# Reading a nanobody interface on GFA

A methionine on a helix of the target lies within reach of all three binding loops (CDRs) of our starting nanobody. The target is GFA, a glutathione-dependent formaldehyde-activating protein from Devosiaceae. Every structure and outcome here is computed, and none is measured.

Target: MRQTHHGSCHCGAVSFEADVDLSAESRRCNCTYCAKTRYWKSFVGVDDIRLLAGAESLADYRAPDSLWPPDHIHHHFCKTCGVQLYSRGFLEQMGGWFYALNIAVLDGVSPQDFAKVPITYENGVQDKQMEPPEVTSYL

Starting nanobody: QVQLVESGGGLVQPRGSLRLSCAASGFTSGIFSVSWYRQAPGKEREMVSTIYFLDNKTNYSDSVKGRFTISRDNAKNTVYLHMNSLKPEDTAVYYCNAFNLYGDPWGQGTQVTVSS

Folding the sequences together gives this model.
């Protein structure tokens, strides 16, 4: 069921609302950015994330080794505590701009409810997205 | 892997209607959009319509705007192309294609023939 959730970084400087269905697919990817950040993401539309506070504390990082076209993926993390919050992306095949939401930063979600979220593992290494990753236990 | 199967093609008179179905099976939860394409004999495959799954927005080629409608039924993992006011130039093999981060699978196609 799609619901509005509150999300925040660890230090509290950045907060937002997100409309997401936690019973739907979530993803973990073996690309270097996702592996290093422990990114647990769900994709949502551009109107589904609304920043409440901390725009000045929100970084904008574009990974130089991304498989995405240049300037088409922007990772946002808190400048103070380093927590990855969400990423804004663009693909025509997804209808234009969208968000990837780090569902780990959602507030008020019990461990039992997080455990029910389905996870799909993505193979982001050298455009091998058609093949699942061989190893997933570290993701 | 996602597998796509088209159905609903056939022979129809001008100004007639057909509904095509694109049924998805396998790993369907990762699909972000489904597009219909068509290919007439001796021509290149062309986009007809797309439905985007994140926001349910739709897109249509100029040649079919106002006549064709794309929709989806998530419970059946099926995307439909409702074709109205059919013309002989709509005669083609119609293919569906899904976009996901794992690849772009295609169906086998379904023939639509509009009598001249």
């Amino acid at each position: 069921m799609r619901q509005t959730h509150h999300g925040s970084c660890h230090c509290g400087a950045v907060s937002f609302e997100a409309d997401v269905d936690l019973s739907a697919e979530s993803r973990r990817c073996n690309c270097t950015y996702c592996a290093k950040t422990r990114y647990w993401k769900s994709f949502v539309g551009v109107d589904d994330i609304r920043l409440l506070a901390g725009a000045e504390s929100l970084a904008d990082y574009r990974a130089p080794d991304s498989l995405w076209p240049p300037d088409h993926i922007h990772h946002h993390f808190c400048k103070t505590c380093g927590v990855q919050l969400y990423s804004r992306g663009f693909l025509e095949q997804m209808g234009g701009w969208f968000y990837a939401l780090n569902i780990a930063v959602l507030d008020g979600v019990s461990p039992q409810d997080f455990a029910k979220v389905p996870i799909t593992y993505e193979n982001g290494v050298q455009d091998k997205q058609m093949e699942p990753p061989e190893v997933t236990s570290y993701l | 892997q996602v597998q796509l199967v088209e159905s609903g093609g056939g022979l129809v008179q001008p100004r007639g209607s057909l509904r095509l179905s694109c049924a998805a099976s396998g790993f369907t939860s990762g699909i972000f959009s489904v597009s219909w394409y068509r290919q007439a004999p001796g021509k290149e495959r062309e986009m007809v319509s797309t439905i985007y799954f994140l926001d349910n927005k739709t897109n249509y080629s100029d040649s079919v705007k106002g006549r064709f409608t794309i929709s989806r039924d998530n419970a059946k993992n099926t995307v439909y192309l409702h074709m109205n006011s059919l013309k002989p130039e709509d005669t083609a093999v119609y293919y569906c294609n899904a976009f996901n981060l794992y690849g772009d699978p295609w169906g086998q196609g379904t023939q639509v023939t509009v009598s001249s």

Numbering runs sequentially along each chain, without an antibody scheme. The methionine is the target's Met94, which follows Gln93 in the helix, while its Arg27 and Phe43 lie on strands and Glu25 in a loop. Replacements are always in the nanobody. Each candidate is built on and compared with the reference, the best design so far.

## Phe99Asp

Phe99, in CDR3, rests against the target's Leu91, Gln93 and Met94. Predicted binding after Phe99Asp is far worse than that of the reference. The candidate has no reliable placement on the target. A small, charged carboxylate is probably a poor substitute for a ring covering leucine and methionine.

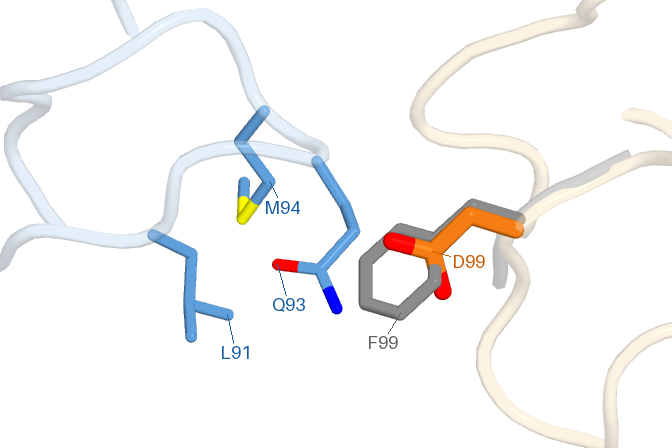
Phe99Asp laid onto the reference pose near target Leu91, Gln93 and Met94, with the old side chain gray, the new one orange and target residues blue. These views use one predicted model apiece and draw its polar contacts as dashes; the discussion ignores those that don't recur across predictions.

## Tyr52Met

Tyr52, in CDR2, lies along the target's Gln93, Met94 and Gly95. With Tyr52Met, affinity will probably fall sharply. No dependable binding arrangement emerges. Methionine is hydrophobic but flexible, so this surface may need the particular shape of tyrosine.

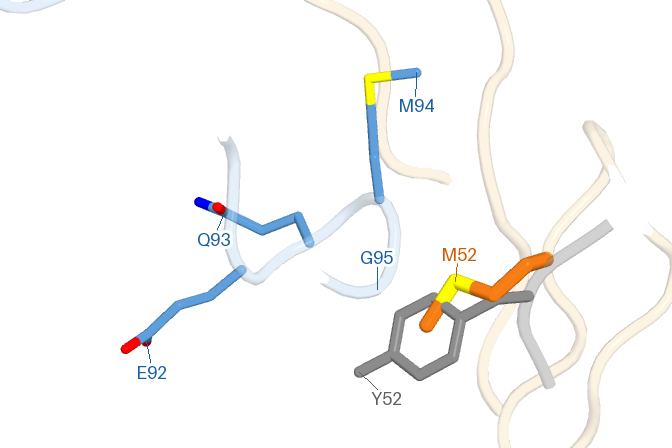
Tyr52Met beside target Glu92, Gln93, Met94 and Gly95.

## Ser33Asp

Ser33, in CDR1, hydrogen-bonds to the backbone of the target's Gln93. The Ser33Asp mutant shows greatly diminished binding in the model. Its position on the target becomes uncertain. Serine's hydroxyl can donate a hydrogen bond, whereas aspartate normally only accepts them, and its charge may be hard to accommodate here.

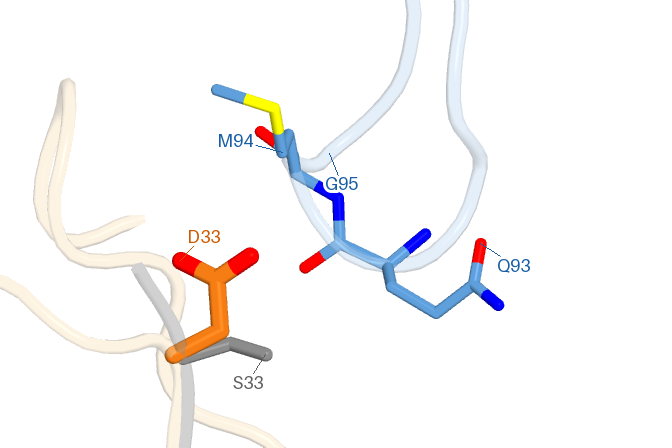
Ser33Asp laid onto the reference pose near target Gln93, Met94 and Gly95.

## Phe27Arg + Leu101Trp

Phe27, in CDR1, touches the target's Thr120, and Leu101, in CDR3, touches its Phe43. Against the reference, this variant's predicted binding is judged about equivalent, so neither replacement is kept.

The tryptophan reaches the target's Arg27, Phe43 and Leu91. The new arginine finds no lasting partner, and the nanobody's Ser29 leaves target Glu25. A gain and a loss may cancel, though the pair cannot establish that.

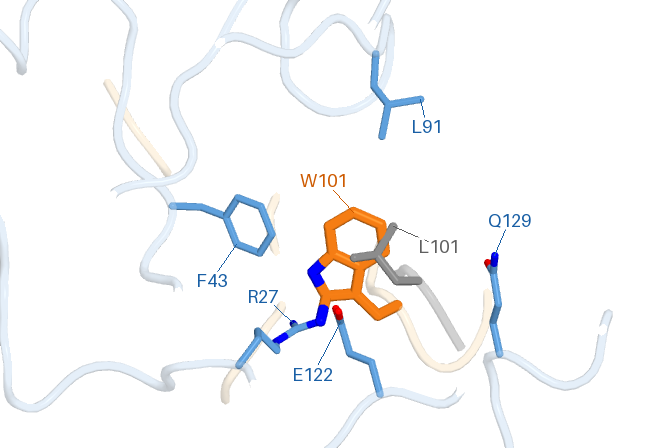
Leu101Trp among target Arg27, Phe43, Leu91, Glu122 and Gln129.

## Phe99Gln

Here the ring against the target's Leu91, Gln93 and Met94 gives way to a neutral amide. Our model suggests that Phe99Gln severely hinders recognition. The complex cannot be placed with confidence. Since aspartate fares similarly, losing the nonpolar ring is a likelier explanation than charge alone.

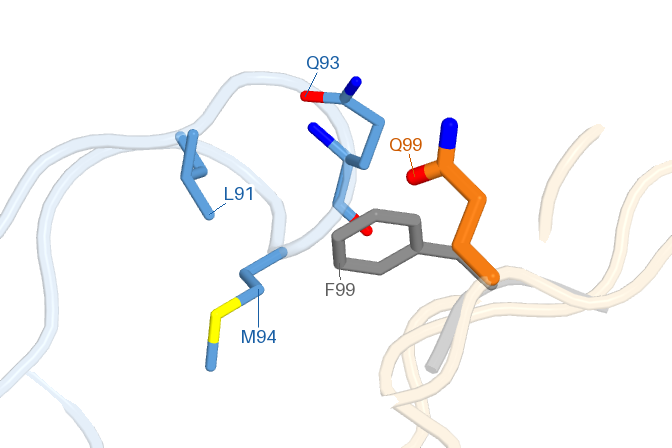
Phe99Gln laid onto the reference pose near target Leu91, Gln93 and Met94.

## Phe27His

Histidine replaces the nanobody ring that touches target Thr120. With Phe27His, the modelled hold is essentially unchanged, and the reference stays. His27 hydrogen-bonds to the target's Glu25, while the nanobody's Ser29 loses contact with that glutamate. This looks like an even trade.

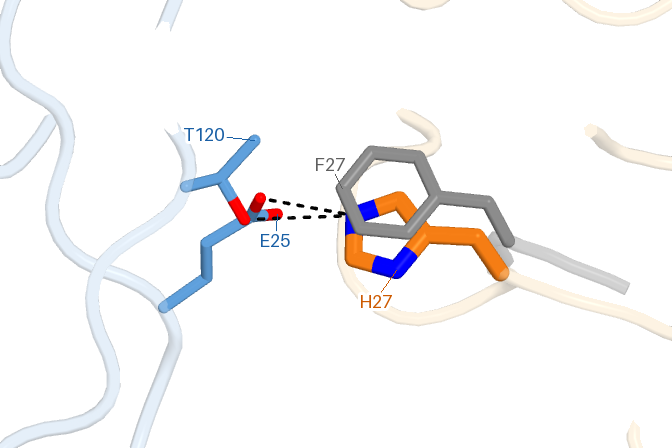
Phe27His with target Glu25 and Thr120.

## Gly30Ser + Phe32Tyr

In CDR1, the backbone of Gly30 hydrogen-bonds to the target's Arg27, and Phe32 sits against its Arg27, Phe43 and Met94. Predicted binding after Gly30Ser + Phe32Tyr is better than that of the reference, and this candidate takes its place.

Tyr32 keeps the target's Phe43 and Met94 and adds a hydrogen bond to Glu25, while Ser30 only grazes Glu25 and Arg27. Elsewhere, the nanobody's Phe27 takes over from Ser29 against Glu25, Leu54 reaches Met94, and the Asn100 backbone bonds to target Arg27. Tyrosine plausibly suits this border between nonpolar and acidic surface, but the two replacements cannot be credited separately here.

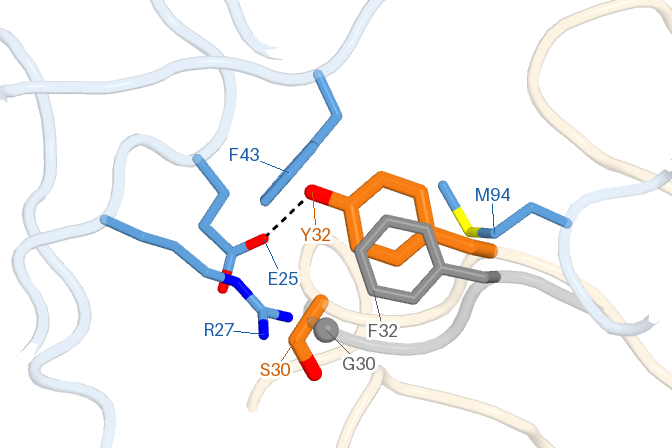
Gly30Ser + Phe32Tyr beside target Glu25, Arg27, Phe43 and Met94.

## Leu101Trp

In the current reference, Leu101 touches the target's Arg27, Phe43 and Met94. With Leu101Trp alone, affinity will probably increase, and the candidate becomes the reference.

Trp101 keeps those partners and adds the target's Trp68, Leu91 and Phe98. The nanobody's Leu54 also gains target Gly45, while Tyr102 leaves Glu122. The broad indole ring probably covers a hydrophobic patch that leucine only partly fills. Its earlier neutral showing could reflect either the accompanying Phe27Arg or the different residues at positions 30 and 32.

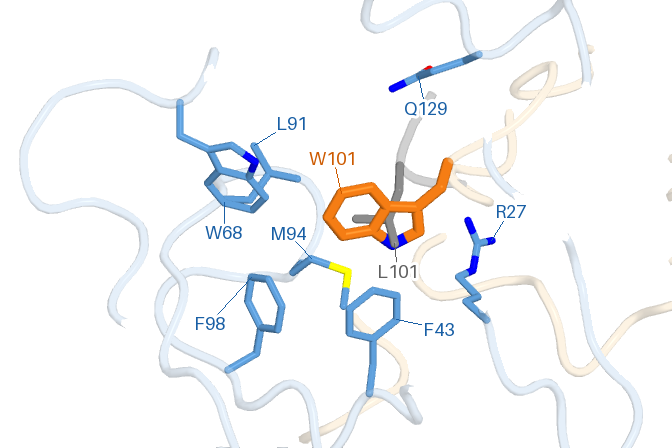
Leu101Trp among target Arg27, Phe43, Trp68, Leu91, Met94, Phe98 and Gln129.

## Tyr52Arg

Tyr52 still covers the target's Gln93, Met94 and Gly95. For the Tyr52Arg mutant, computed binding is drastically diminished. No trustworthy pose is found. Like methionine, arginine is long and flexible, and presumably cannot reproduce the ring's fit over the end of the helix.

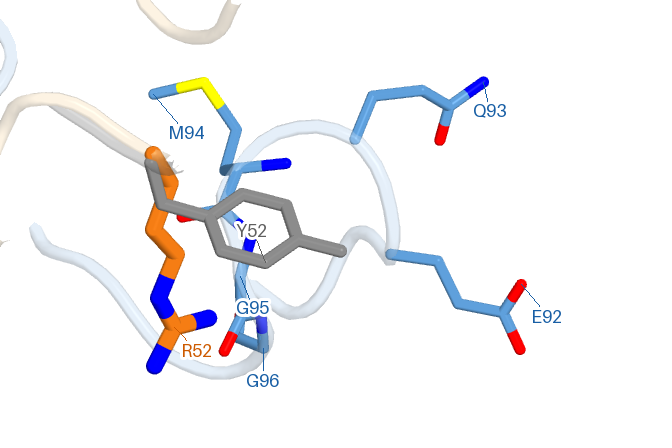
Tyr52Arg laid onto the reference pose near target Glu92, Gln93, Met94, Gly95 and Gly96.

## Asn100Trp

Asn100, in CDR3, hydrogen-bonds through its backbone to the target's Arg27. Compared with the reference, the Asn100Trp variant is predicted to bind worse.

Trp100 makes no consistent contact, and CDR1 rearranges. The nanobody's Phe27 leaves target Glu25 and Pro118, Ser29 moves from Ala24 to Thr120, and Ser30 gains hydrogen bonds to Glu25. Position 100 may therefore influence how neighboring loops sit.

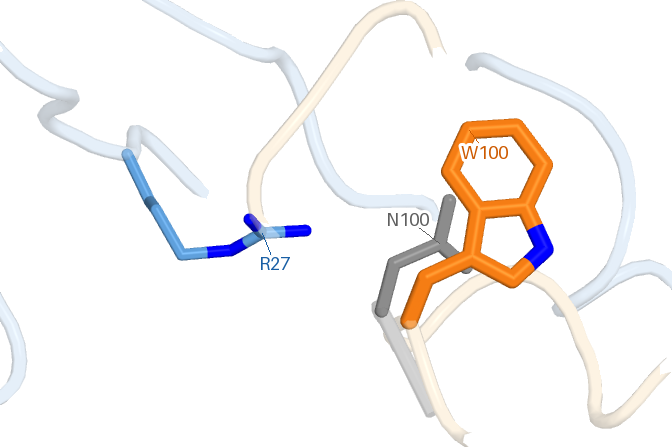
Asn100Trp near target Arg27.

## Tyr102Thr

Tyr102, in CDR3, leans on the target's Gln129 and Met130. Our model suggests that Tyr102Thr enhances recognition, making this the new reference.

Thr102 only brushes the target's Arg27, Gln129 and Met130, and the backbone bond from the nanobody's Asn100 to Arg27 disappears. These contacts do not explain the gain. Perhaps a smaller side chain lets CDR3 settle more easily.

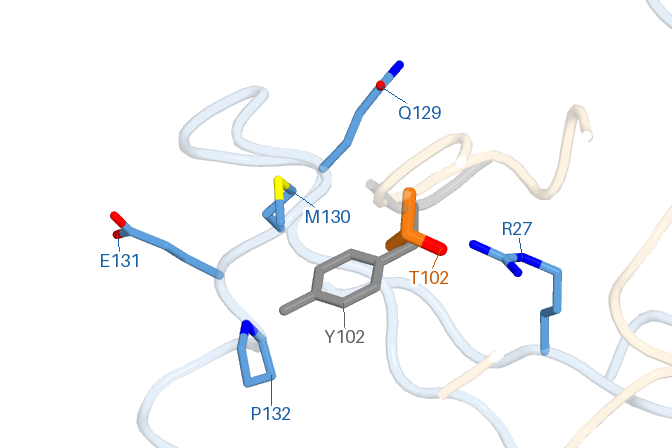
Tyr102Thr near target Arg27, Gln129, Met130, Glu131 and Pro132.

## Tyr32Arg + Phe99Ser

Tyr32 bonds to the target's Glu25 and touches Phe43 and Met94, while Phe99 covers its Leu91, Gln93 and Met94. With Tyr32Arg + Phe99Ser, the predicted hold loosens greatly. The model settles on no convincing complex. Two rings bordering Met94 go at once, and either loss might suffice.

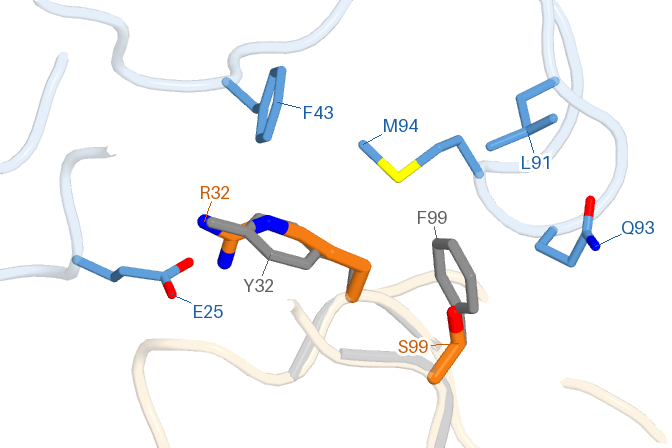
Tyr32Arg + Phe99Ser laid onto the reference pose near target Glu25, Phe43, Leu91, Gln93 and Met94.

## Tyr32Phe

This replacement removes only the hydroxyl that links Tyr32 to the target's Glu25. Predicted binding after Tyr32Phe is far worse than that of the reference.

The ring still meets the target's Phe43 and Met94, but the hydrogen bond is gone. The nanobody's Phe27 also loses target Pro118, and Ser29 loses both Ala24 and its bond to the Glu25 backbone. In this background, the hydroxyl appears to anchor much of CDR1.

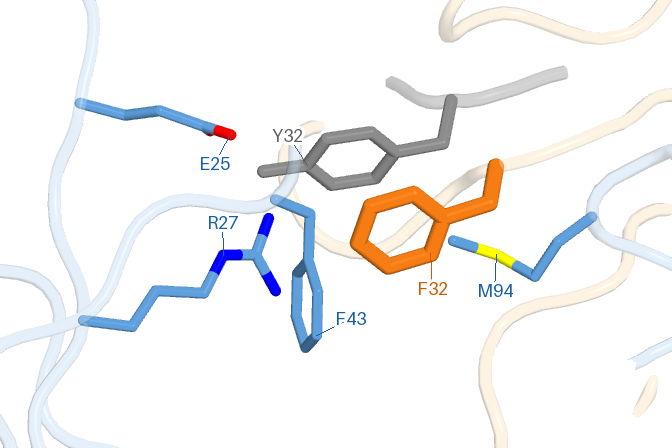
Tyr32Phe beside target Glu25, Arg27, Phe43 and Met94.

## Asn100Glu

Asn100 now makes only glancing contact with the target's Arg27. With Asn100Glu, affinity will probably drop steeply. The candidate cannot be positioned reliably, and so light an original contact does not explain why. Together with the tryptophan result, this suggests a role for asparagine in shaping the loop.

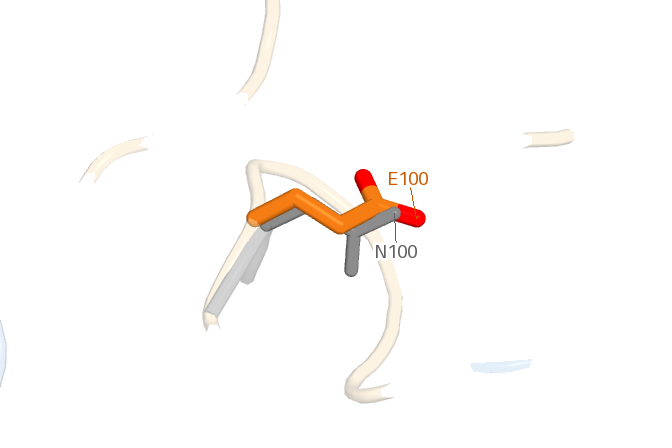
Asn100Glu laid onto the reference pose, with no target residue close enough to be drawn.

## Tyr32Pro

Proline replaces the tyrosine spanning the target's Glu25, Phe43 and Met94. The Tyr32Pro mutant has severely diminished binding in the model. No credible pose remains. Proline offers neither aromatic ring nor hydroxyl, and its constrained backbone may also distort CDR1.

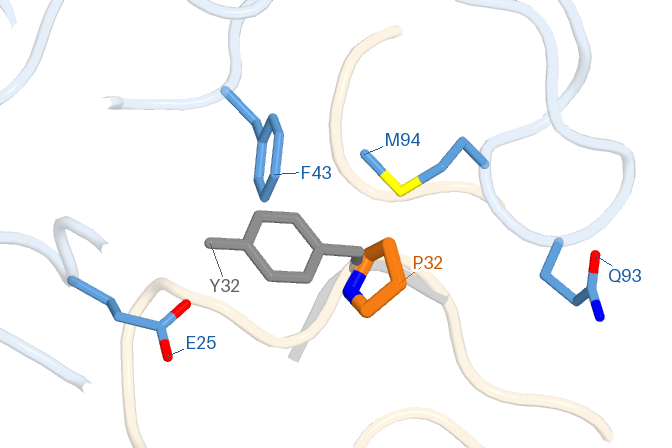
Tyr32Pro laid onto the reference pose near target Glu25, Phe43, Gln93 and Met94.

## Tyr32Phe + Trp101Ile

Tyr32 links the target's Glu25 to Phe43 and Met94, and Trp101 spreads over its Arg27, Phe43, Trp68, Leu91, Met94 and Phe98. This variant's computed binding is judged far worse than the reference's.

Phe32 touches the target's Arg27 but lacks the Glu25 bond, and Ile101 retains only Phe43 and Met94. New backbone bonds from the nanobody's Ser30 and Asn100 to target Arg27 apparently do not compensate. Tyr32Phe is very costly alone, so isoleucine's share is unclear.

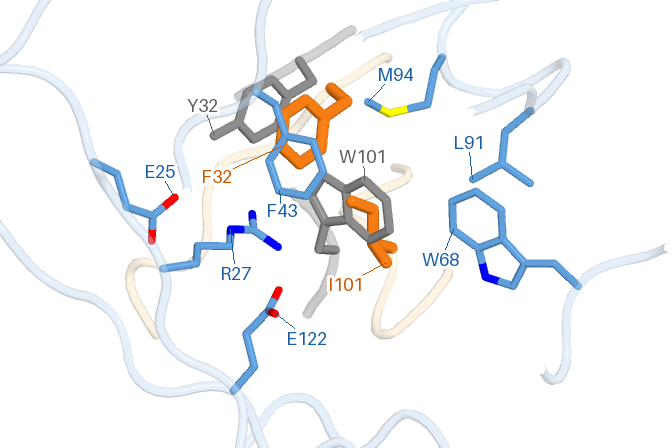
Tyr32Phe + Trp101Ile among target Glu25, Arg27, Phe43, Trp68, Leu91, Met94 and Glu122.

## Phe27Gly + Asp104Glu

Phe27 rests on the target's Glu25 and Pro118, while Asp104, in CDR3, has no regular partner. Our model suggests that Phe27Gly + Asp104Glu hinders recognition.

Glu104 gains a hydrogen bond to the target's Gln93, but Gly27 falls out of contact, and the nanobody's Ser29 and Ser30 lose their hold on the Ala24–Glu25 loop. A loosened CDR1 may outweigh the new bond, although neither replacement is tested alone.

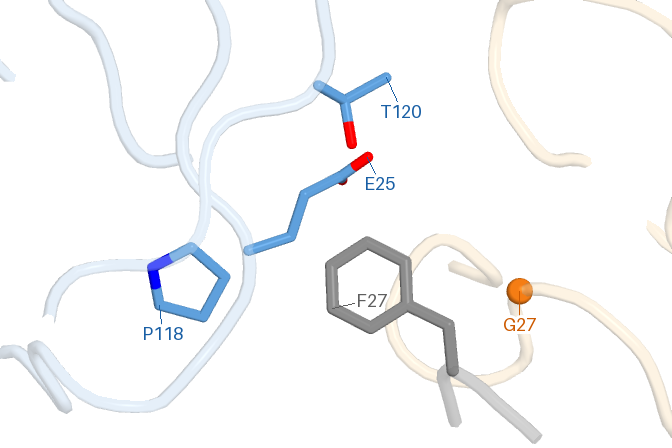
Phe27Gly near target Glu25, Pro118 and Thr120.

## Phe27Asn + Tyr52Trp

Phe27 contacts the target's Glu25 and Pro118, and Tyr52 its Gln93, Met94 and Gly95. With Phe27Asn + Tyr52Trp, the modelled hold loosens dramatically.

Asn27 only skims the target's Glu25 and Thr120, and the nanobody's Ser29 and Ser30 again release the Ala24–Glu25 loop. Trp52 keeps target Met94 and Gly95 and bonds to the Glu92 backbone, but loses Gln93. Either a weakened CDR1 or an oversized ring could be responsible.

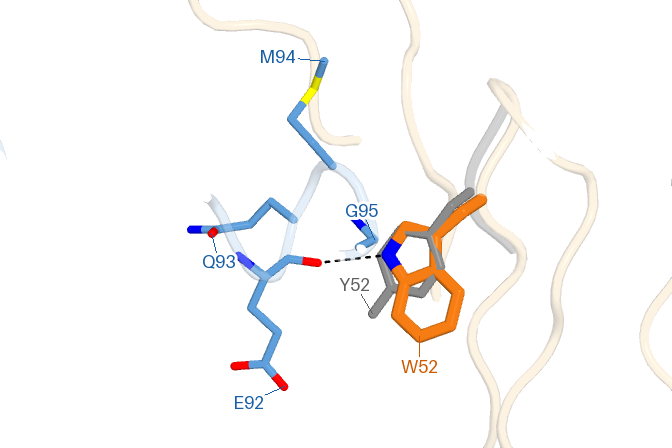
Tyr52Trp beside target Glu92, Gln93, Met94 and Gly95.

## The resulting design

The best design carries Gly30Ser + Phe32Tyr + Leu101Trp + Tyr102Thr. It is predicted to bind far better than the starting nanobody, with a confidently modelled interface.

Final nanobody: QVQLVESGGGLVQPRGSLRLSCAASGFTSSIYSVSWYRQAPGKEREMVSTIYFLDNKTNYSDSVKGRFTISRDNAKNTVYLHMNSLKPEDTAVYYCNAFNWTGDPWGQGTQVTVSS

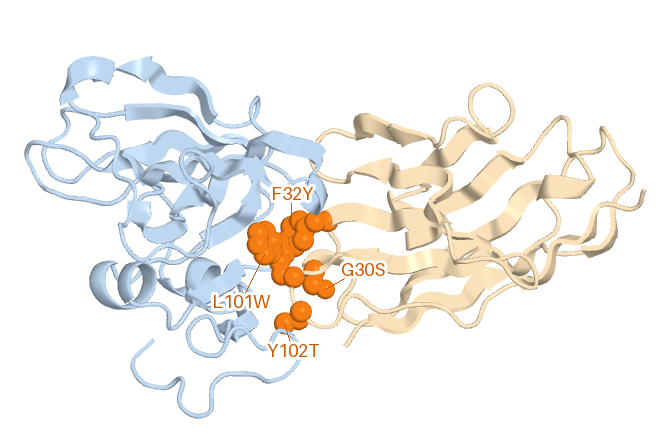
The whole final complex, with the target pale blue, the nanobody pale orange and side chains that differ from the start as orange spheres.

## What this target wants

The predictions favor aromatic side chains around the target's Met94, each with its own job. Nanobody Tyr32 covers Phe43 and Met94 while its hydroxyl reaches Glu25. Trp101 extends into the hydrophobic patch of Trp68, Leu91 and Phe98. Phe99 and Tyr52 lie against the helix, and no tested substitute matches either.

Around this core, the models favor the nanobody's Ser33 for its bond to the target's Gln93 backbone, asparagine at position 100, and the smaller threonine over tyrosine at 102. Leu54 adds nonpolar contact with target Phe43 and Val44, though it is never varied. Position 27 tolerates histidine in the starting design, but later candidates with small residues there fare worse, each alongside a second replacement.

The predictions argue against polar or charged residues at 99, flexible chains at 52, aspartate at 33, tryptophan or glutamate at 100, and losing the hydroxyl at 32. An added hydrogen bond is no guarantee of better predicted binding, especially when CDR1 loses contacts in return.